# A nanobody against bacterial Archease

This site on bacterial Archease poses a mixed chemical problem. Its strands and neighboring loops set hydrophobic side chains among acidic and basic ones, so a binder must cover nonpolar surface while leaving charges and backbone groups with partners or water. All structures and binding effects here are computed estimates, untested by experiment.

Target sequence: MSSAASPKRYEQLEHSGDIRIKVFGESLKNLYVNAGYALFDIITDAEKIKSELAETVEASGNDREELIVNWLSELNYLYLTERKIFNKFEIDRLTETELSATAIGEKFNPRHHKLKKEIKAVTFHDLEIQQRAKHWETKIVFDI

Starting nanobody (VHH) sequence: EVQLVESGGGLVQAGGSLRLSCVASGITVRTSFLAWYRQPPGNERDWVATIFRDMQFYADSVKGRFTVSRDNAKNTLYLQMNSLEPEDTATYYCWDNKNEIWGQGTLVTVSS

Numbering is sequential along each chain. Each candidate is built on, and compared with, the best design so far, called the baseline. Mutations are always in the binder.

## Q56T and N97Q

Binder Q56, in CDR2, has no lasting target contact. N97, in CDR3, lies against target L53 and A54 and hydrogen-bonds to the A54 backbone. Introduced together, Q56T and N97Q give a predicted affinity that is improved, and this candidate becomes the baseline.

Q97 keeps the hydrogen bond and the L53 contact, while T56 stays unengaged. Binder Y37 now meets target E52, binder F52 trades target T102 for A54, binder R53 hydrogen-bonds to T102, and binder F33 leaves target I104. The longer amide may let the interface settle differently, though neither mutation is isolated.

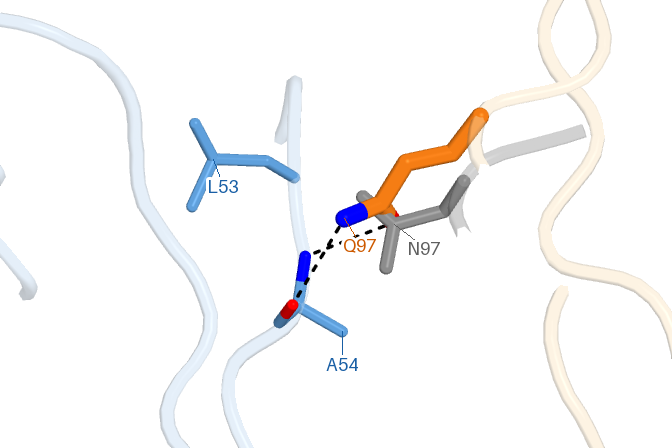
N97Q beside target L53 and A54, with the old side chain gray, the new one orange and target residues blue. Throughout, dashed lines are the polar contacts of just the one model drawn; the discussion ignores those that don't recur across predictions.

## R53K and W95R

Binder R53, in CDR2, forms a salt bridge with target D92 besides its bond to T102. W95, in CDR3, only grazes target E52. The R53K/W95R variant is predicted to lose much of its affinity.

No reliable complex emerges. Lysine keeps the charge but lacks arginine's reach, while R95 puts a charge in place of a large ring that may support the binder's own structure. Either could be responsible.

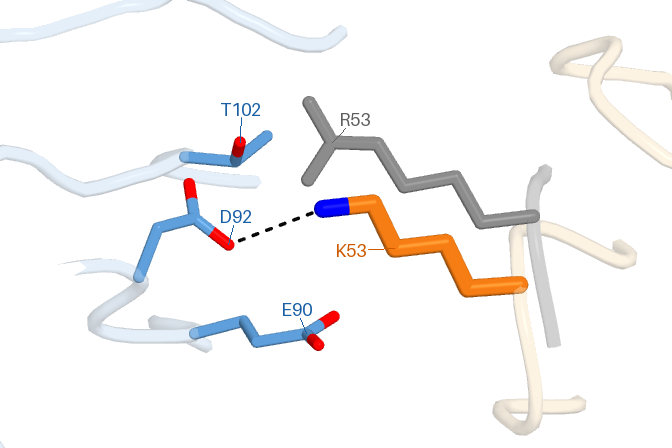
R53K with target E90, D92 and T102.

## F33N and R53S

Binder F33, in CDR1, rests on target E52, L53 and A54, and R53 holds target D92 and T102. If you make F33N and R53S, predicted binding goes up, and both mutations enter the baseline.

N33 just brushes target A54, and S53 has no stable partner. Binder Y37 gains a hydrogen bond to target E52 and binder F52 reaches target I104, while binder W47 loses a bond to the target S51 backbone. Removing the ring at 33 may let its neighbors fit better. The gain despite a lost salt bridge does not show that serine itself helps.

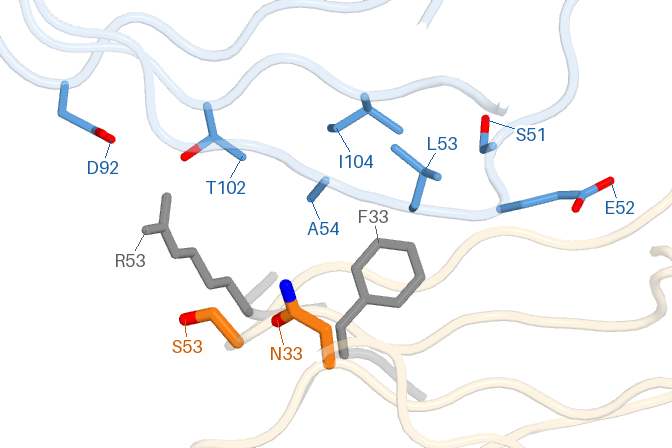
F33N and R53S with target S51, E52, L53, A54, D92, T102 and I104.

## F52L and W95H

Binder F52, in CDR2, covers target E52, L53, A54 and I104, while W95 skims E52. Together, F52L and W95H give a modeled affinity that is severely compromised.

The binder has no dependable placement. Leucine is hydrophobic but may cover the strands less well than a flat ring, and histidine removes much of the bulk at 95.

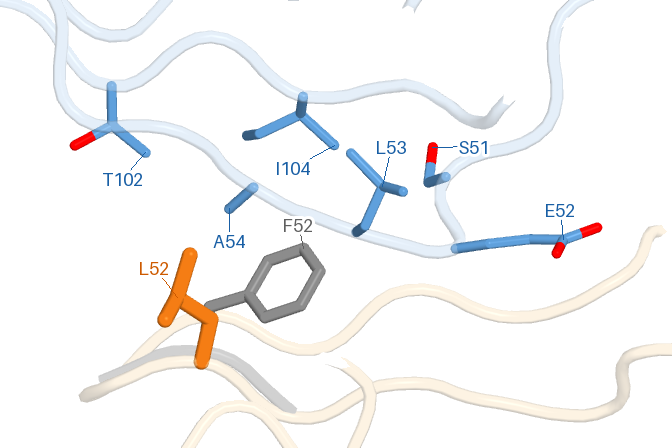
F52L laid onto the baseline pose, near target E52, L53, A54 and I104.

## T50N and F52M

Binder T50, in CDR2, hydrogen-bonds to the target S51 backbone, beside the patch covered by binder F52. The T50N/F52M variant is expected to lose affinity sharply.

Its position on the target is unresolved. Asparagine places its polar atoms farther out than threonine does, and flexible methionine may be a poor substitute for a rigid ring.

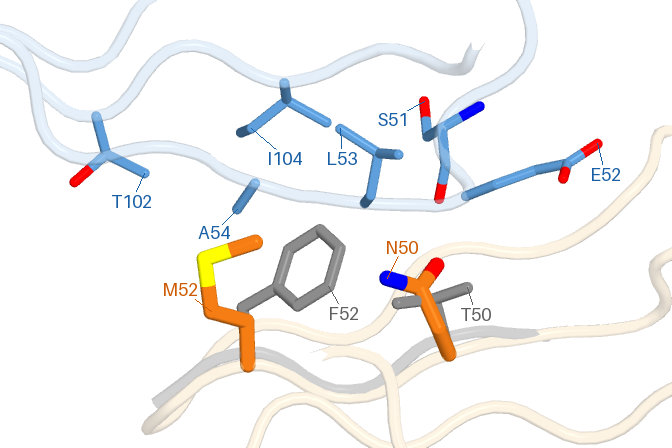
T50N and F52M laid onto the baseline pose, near target S51, E52, L53, A54 and I104.

## F52W and M55F

Binder F52 shares target I104 with M55, a CDR2 residue that also contacts target E90. With F52W and M55F, computed binding drops steeply.

No convincing arrangement is found. Enlarging both neighbors may crowd the surface around target I104, so an aromatic side chain alone is no guarantee of fit.

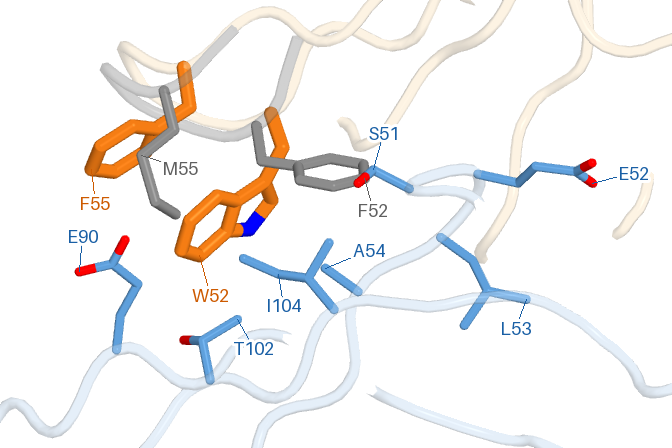
F52W and M55F with target E52, L53, A54, E90, T102 and I104.

## F52D and F57N

Binder F52 spans target E52 to A54 and I104, and F57, also in CDR2, leans on target S51, K88 and I104. Introducing F52D and F57N gives a predicted affinity that is greatly reduced.

The model cannot place the binder with confidence. Both mutations strip hydrophobic cover from target I104, and D52 would bring a negative charge near target E52.

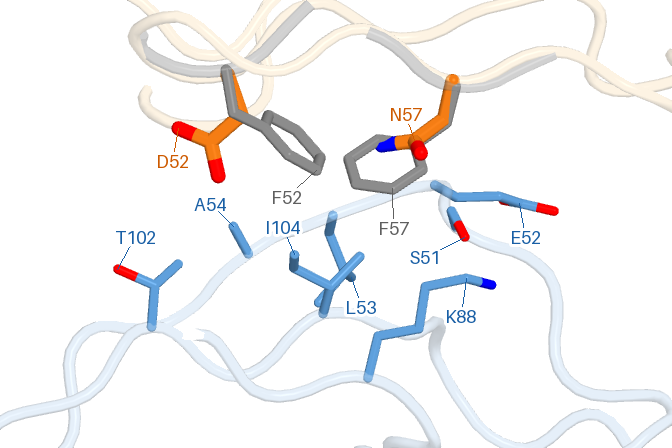
F52D and F57N laid onto the baseline pose, near target S51, E52, A54, K88 and I104.

## N33H and W95F

Binder N33 and W95 make only glancing contact, with target A54 and E52 respectively. The N33H/W95F variant is predicted to bind far more weakly.

The binder adopts a different pose, with H33 hydrogen-bonded to target N70 and F95 lacking a lasting contact. The light original contacts do not explain this shift; these residues may help shape the binding face.

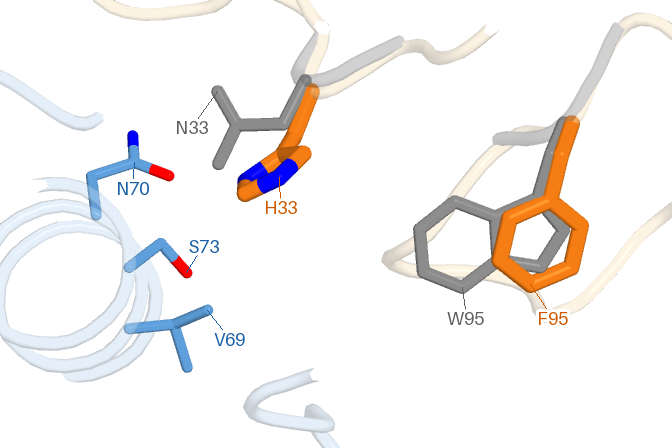
N33H and W95F, with the old binder laid onto the new pose, near target V69, N70 and S73.

## T50S and S53R

Binder T50 bonds to the target S51 backbone, while S53 has no steady partner. If you make T50S and S53R, predicted binding goes up substantially, and the baseline takes both.

S50 keeps the backbone bond, and R53 restores the salt bridge to target D92. Binder F52 adds target S51, binder M55 adds target T102, and binder Q97 hydrogen-bonds to target E55. Binder N33 now bonds to the target A54 backbone. Dropping threonine's methyl may allow a closer approach while arginine secures another strand, but their shares cannot be separated.

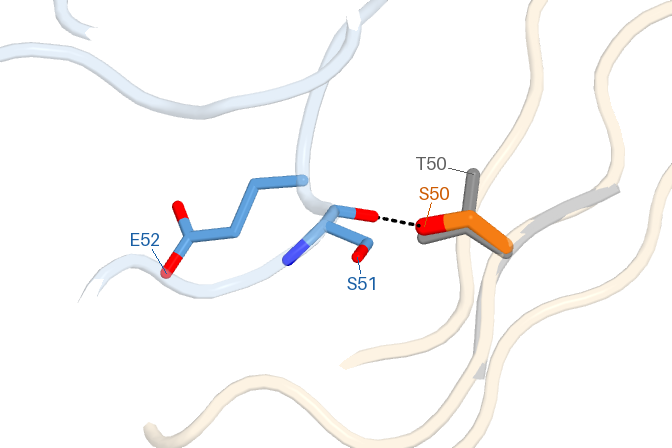
T50S beside target S51 and E52.

## S50T and Q97K

Binder S50 holds the target S51 backbone. Q97 touches target L53 and hydrogen-bonds to E55 and the A54 backbone. S50T and Q97K give an expected affinity that is heavily compromised.

No trustworthy complex results. Earlier baselines accommodate T50, so suspicion falls more on K97. Lysine could pair with target E55, but cannot both donate and accept hydrogen bonds as an amide does.

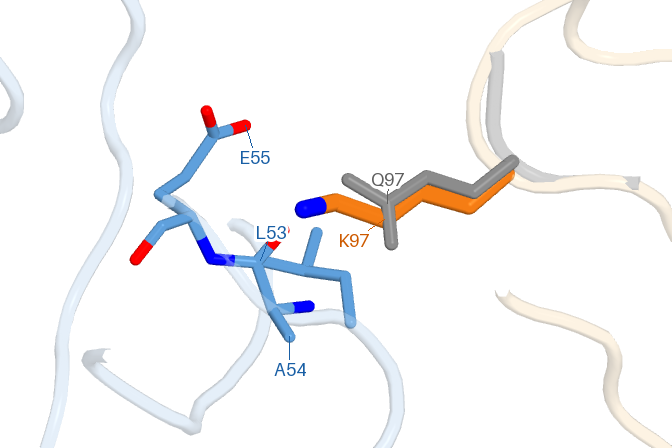
Q97K laid onto the baseline pose, near target L53, A54 and E55.

## F57I and Q97M

Binder F57 lies on target S51, K88 and I104, and Q97 engages target L53, A54 and E55. The F57I/Q97M variant loses considerable affinity in the prediction.

Its binding mode is uncertain. Methionine resembles glutamine in size but cannot reproduce its hydrogen bonds, and branched isoleucine lacks phenylalanine's broad face.

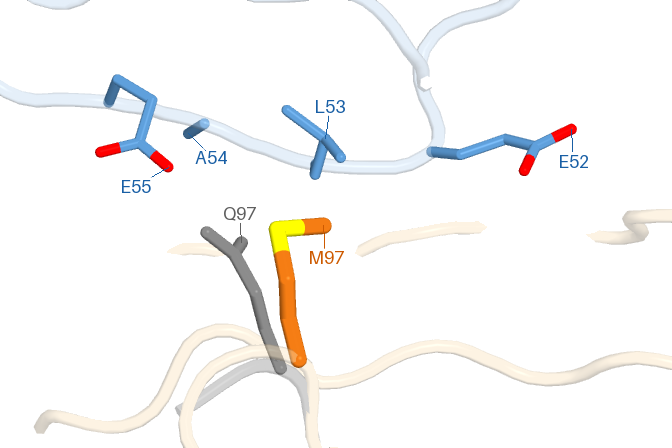
Q97M laid onto the baseline pose, near target E52, L53, A54 and E55.

## N33F and F57L

Binder N33 bonds to the target A54 backbone, and F57 contacts target S51, K88 and I104. Make N33F and F57L, and modeled binding falls a long way.

The binder finds no well-defined seat. F33 gives up a side-chain hydrogen bond, though the starting design accommodates it. Leucine at 57 may be too short to span the ring's contacts.

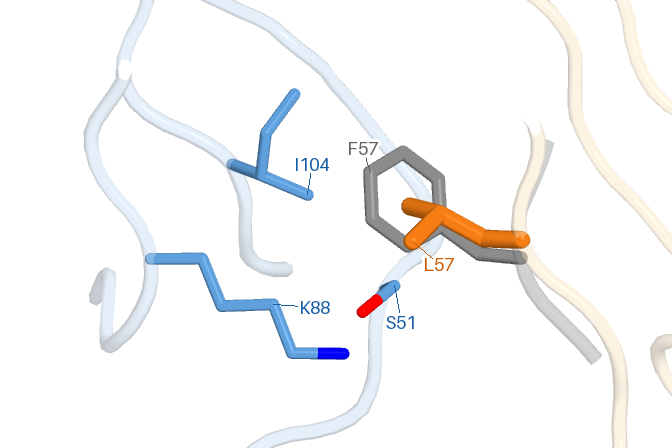
F57L with target S51, K88 and I104.

## S50H and W95R

Binder S50 bonds to the target S51 backbone, and W95 lightly brushes target E52 and L53. Together, S50H and W95R give a computed affinity that is much lower.

No credible pose remains. Histidine is probably too bulky so near the backbone. Every replacement of W95 accompanies a large predicted loss, suggesting a structural role, but always alongside another mutation.

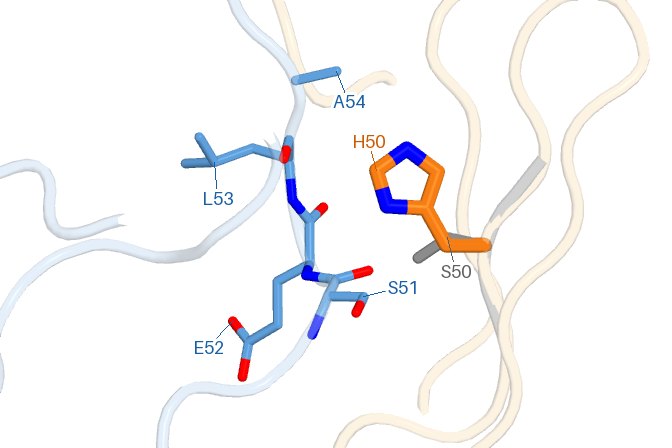
S50H laid onto the baseline pose, near target S51, E52, L53 and A54.

## S50K and F57Y

Binder S50 and F57 both meet target S51, with F57 extending to K88 and I104. The S50K/F57Y variant is predicted to lose a great deal of affinity.

Again the placement is unreliable. A long, charged lysine probably cannot fit where a small hydroxyl sits. Tyrosine keeps the ring, and its own effect cannot be read from this pair.

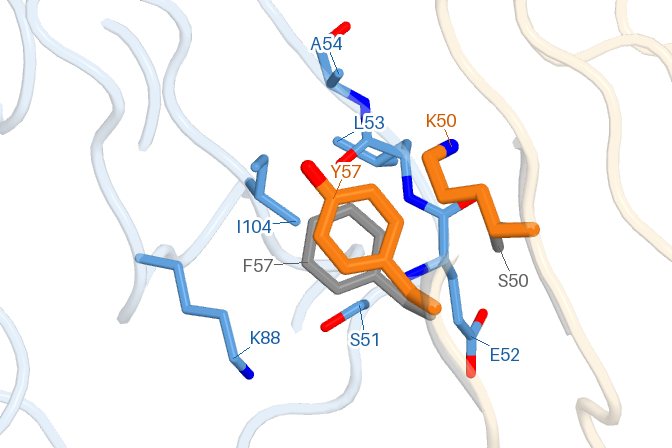
S50K and F57Y laid onto the baseline pose, near target S51, E52, K88 and I104.

## N33G and R53Y

Binder N33 bonds to the target A54 backbone, and R53 pairs with target D92. If you make N33G and R53Y, predicted binding goes down.

G33 has no persistent contact, and Y53 only grazes target T56. Binder F52 loses target S51 and E52, and binder M55 loses target I104. Removing these polar anchors seems to loosen the packing between them.

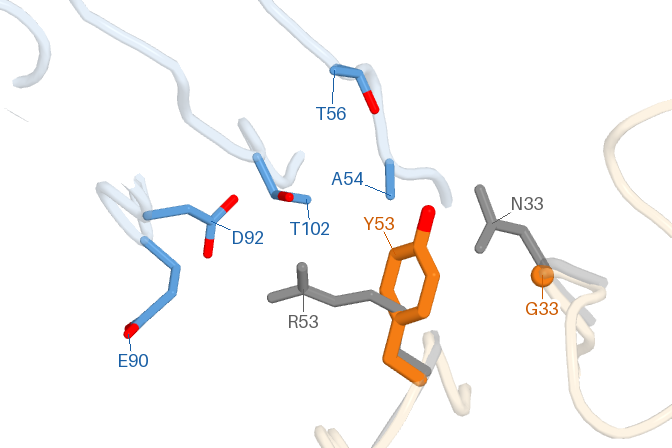
N33G and R53Y with target A54, T56, E90, D92 and T102.

## What the target wants

The best design is the T50S/S53R candidate. It differs from the start by F33N, T50S, Q56T and N97Q, has a confidently modeled interface, and is predicted to bind far better.

Final sequence: EVQLVESGGGLVQAGGSLRLSCVASGITVRTSNLAWYRQPPGNERDWVASIFRDMTFYADSVKGRFTVSRDNAKNTLYLQMNSLEPEDTATYYCWDQKNEIWGQGTLVTVSS

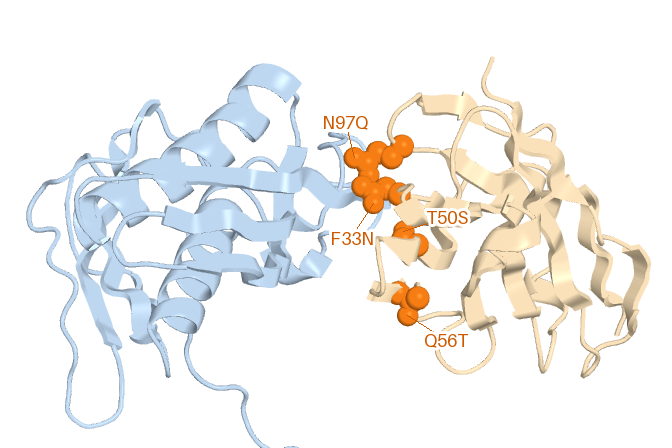
The whole final complex, with the target pale blue, the binder pale orange and side chains that differ from the start as orange spheres.

The predictions favor a hydrophobic center of binder F52, M55 and F57 around target I104, with binder W47 along target K50 to E52. Around it they favor well-fitted polar groups: a small hydroxyl at binder 50 for the target S51 backbone, amides at binder 33 and 97 for the A54 backbone, and Q97's reach to target E55. Binder R53 pairs with target D92, although an intermediate baseline does without it. Framework Y37 and E44 hydrogen-bond to target E52 and H112.

The predictions disfavor replacing binder F52 or F57, putting bulk or charge at 50, removing the amide at 97, and changing W95 despite its light contact. Because mutations come in pairs, these preferences are inferences from combinations.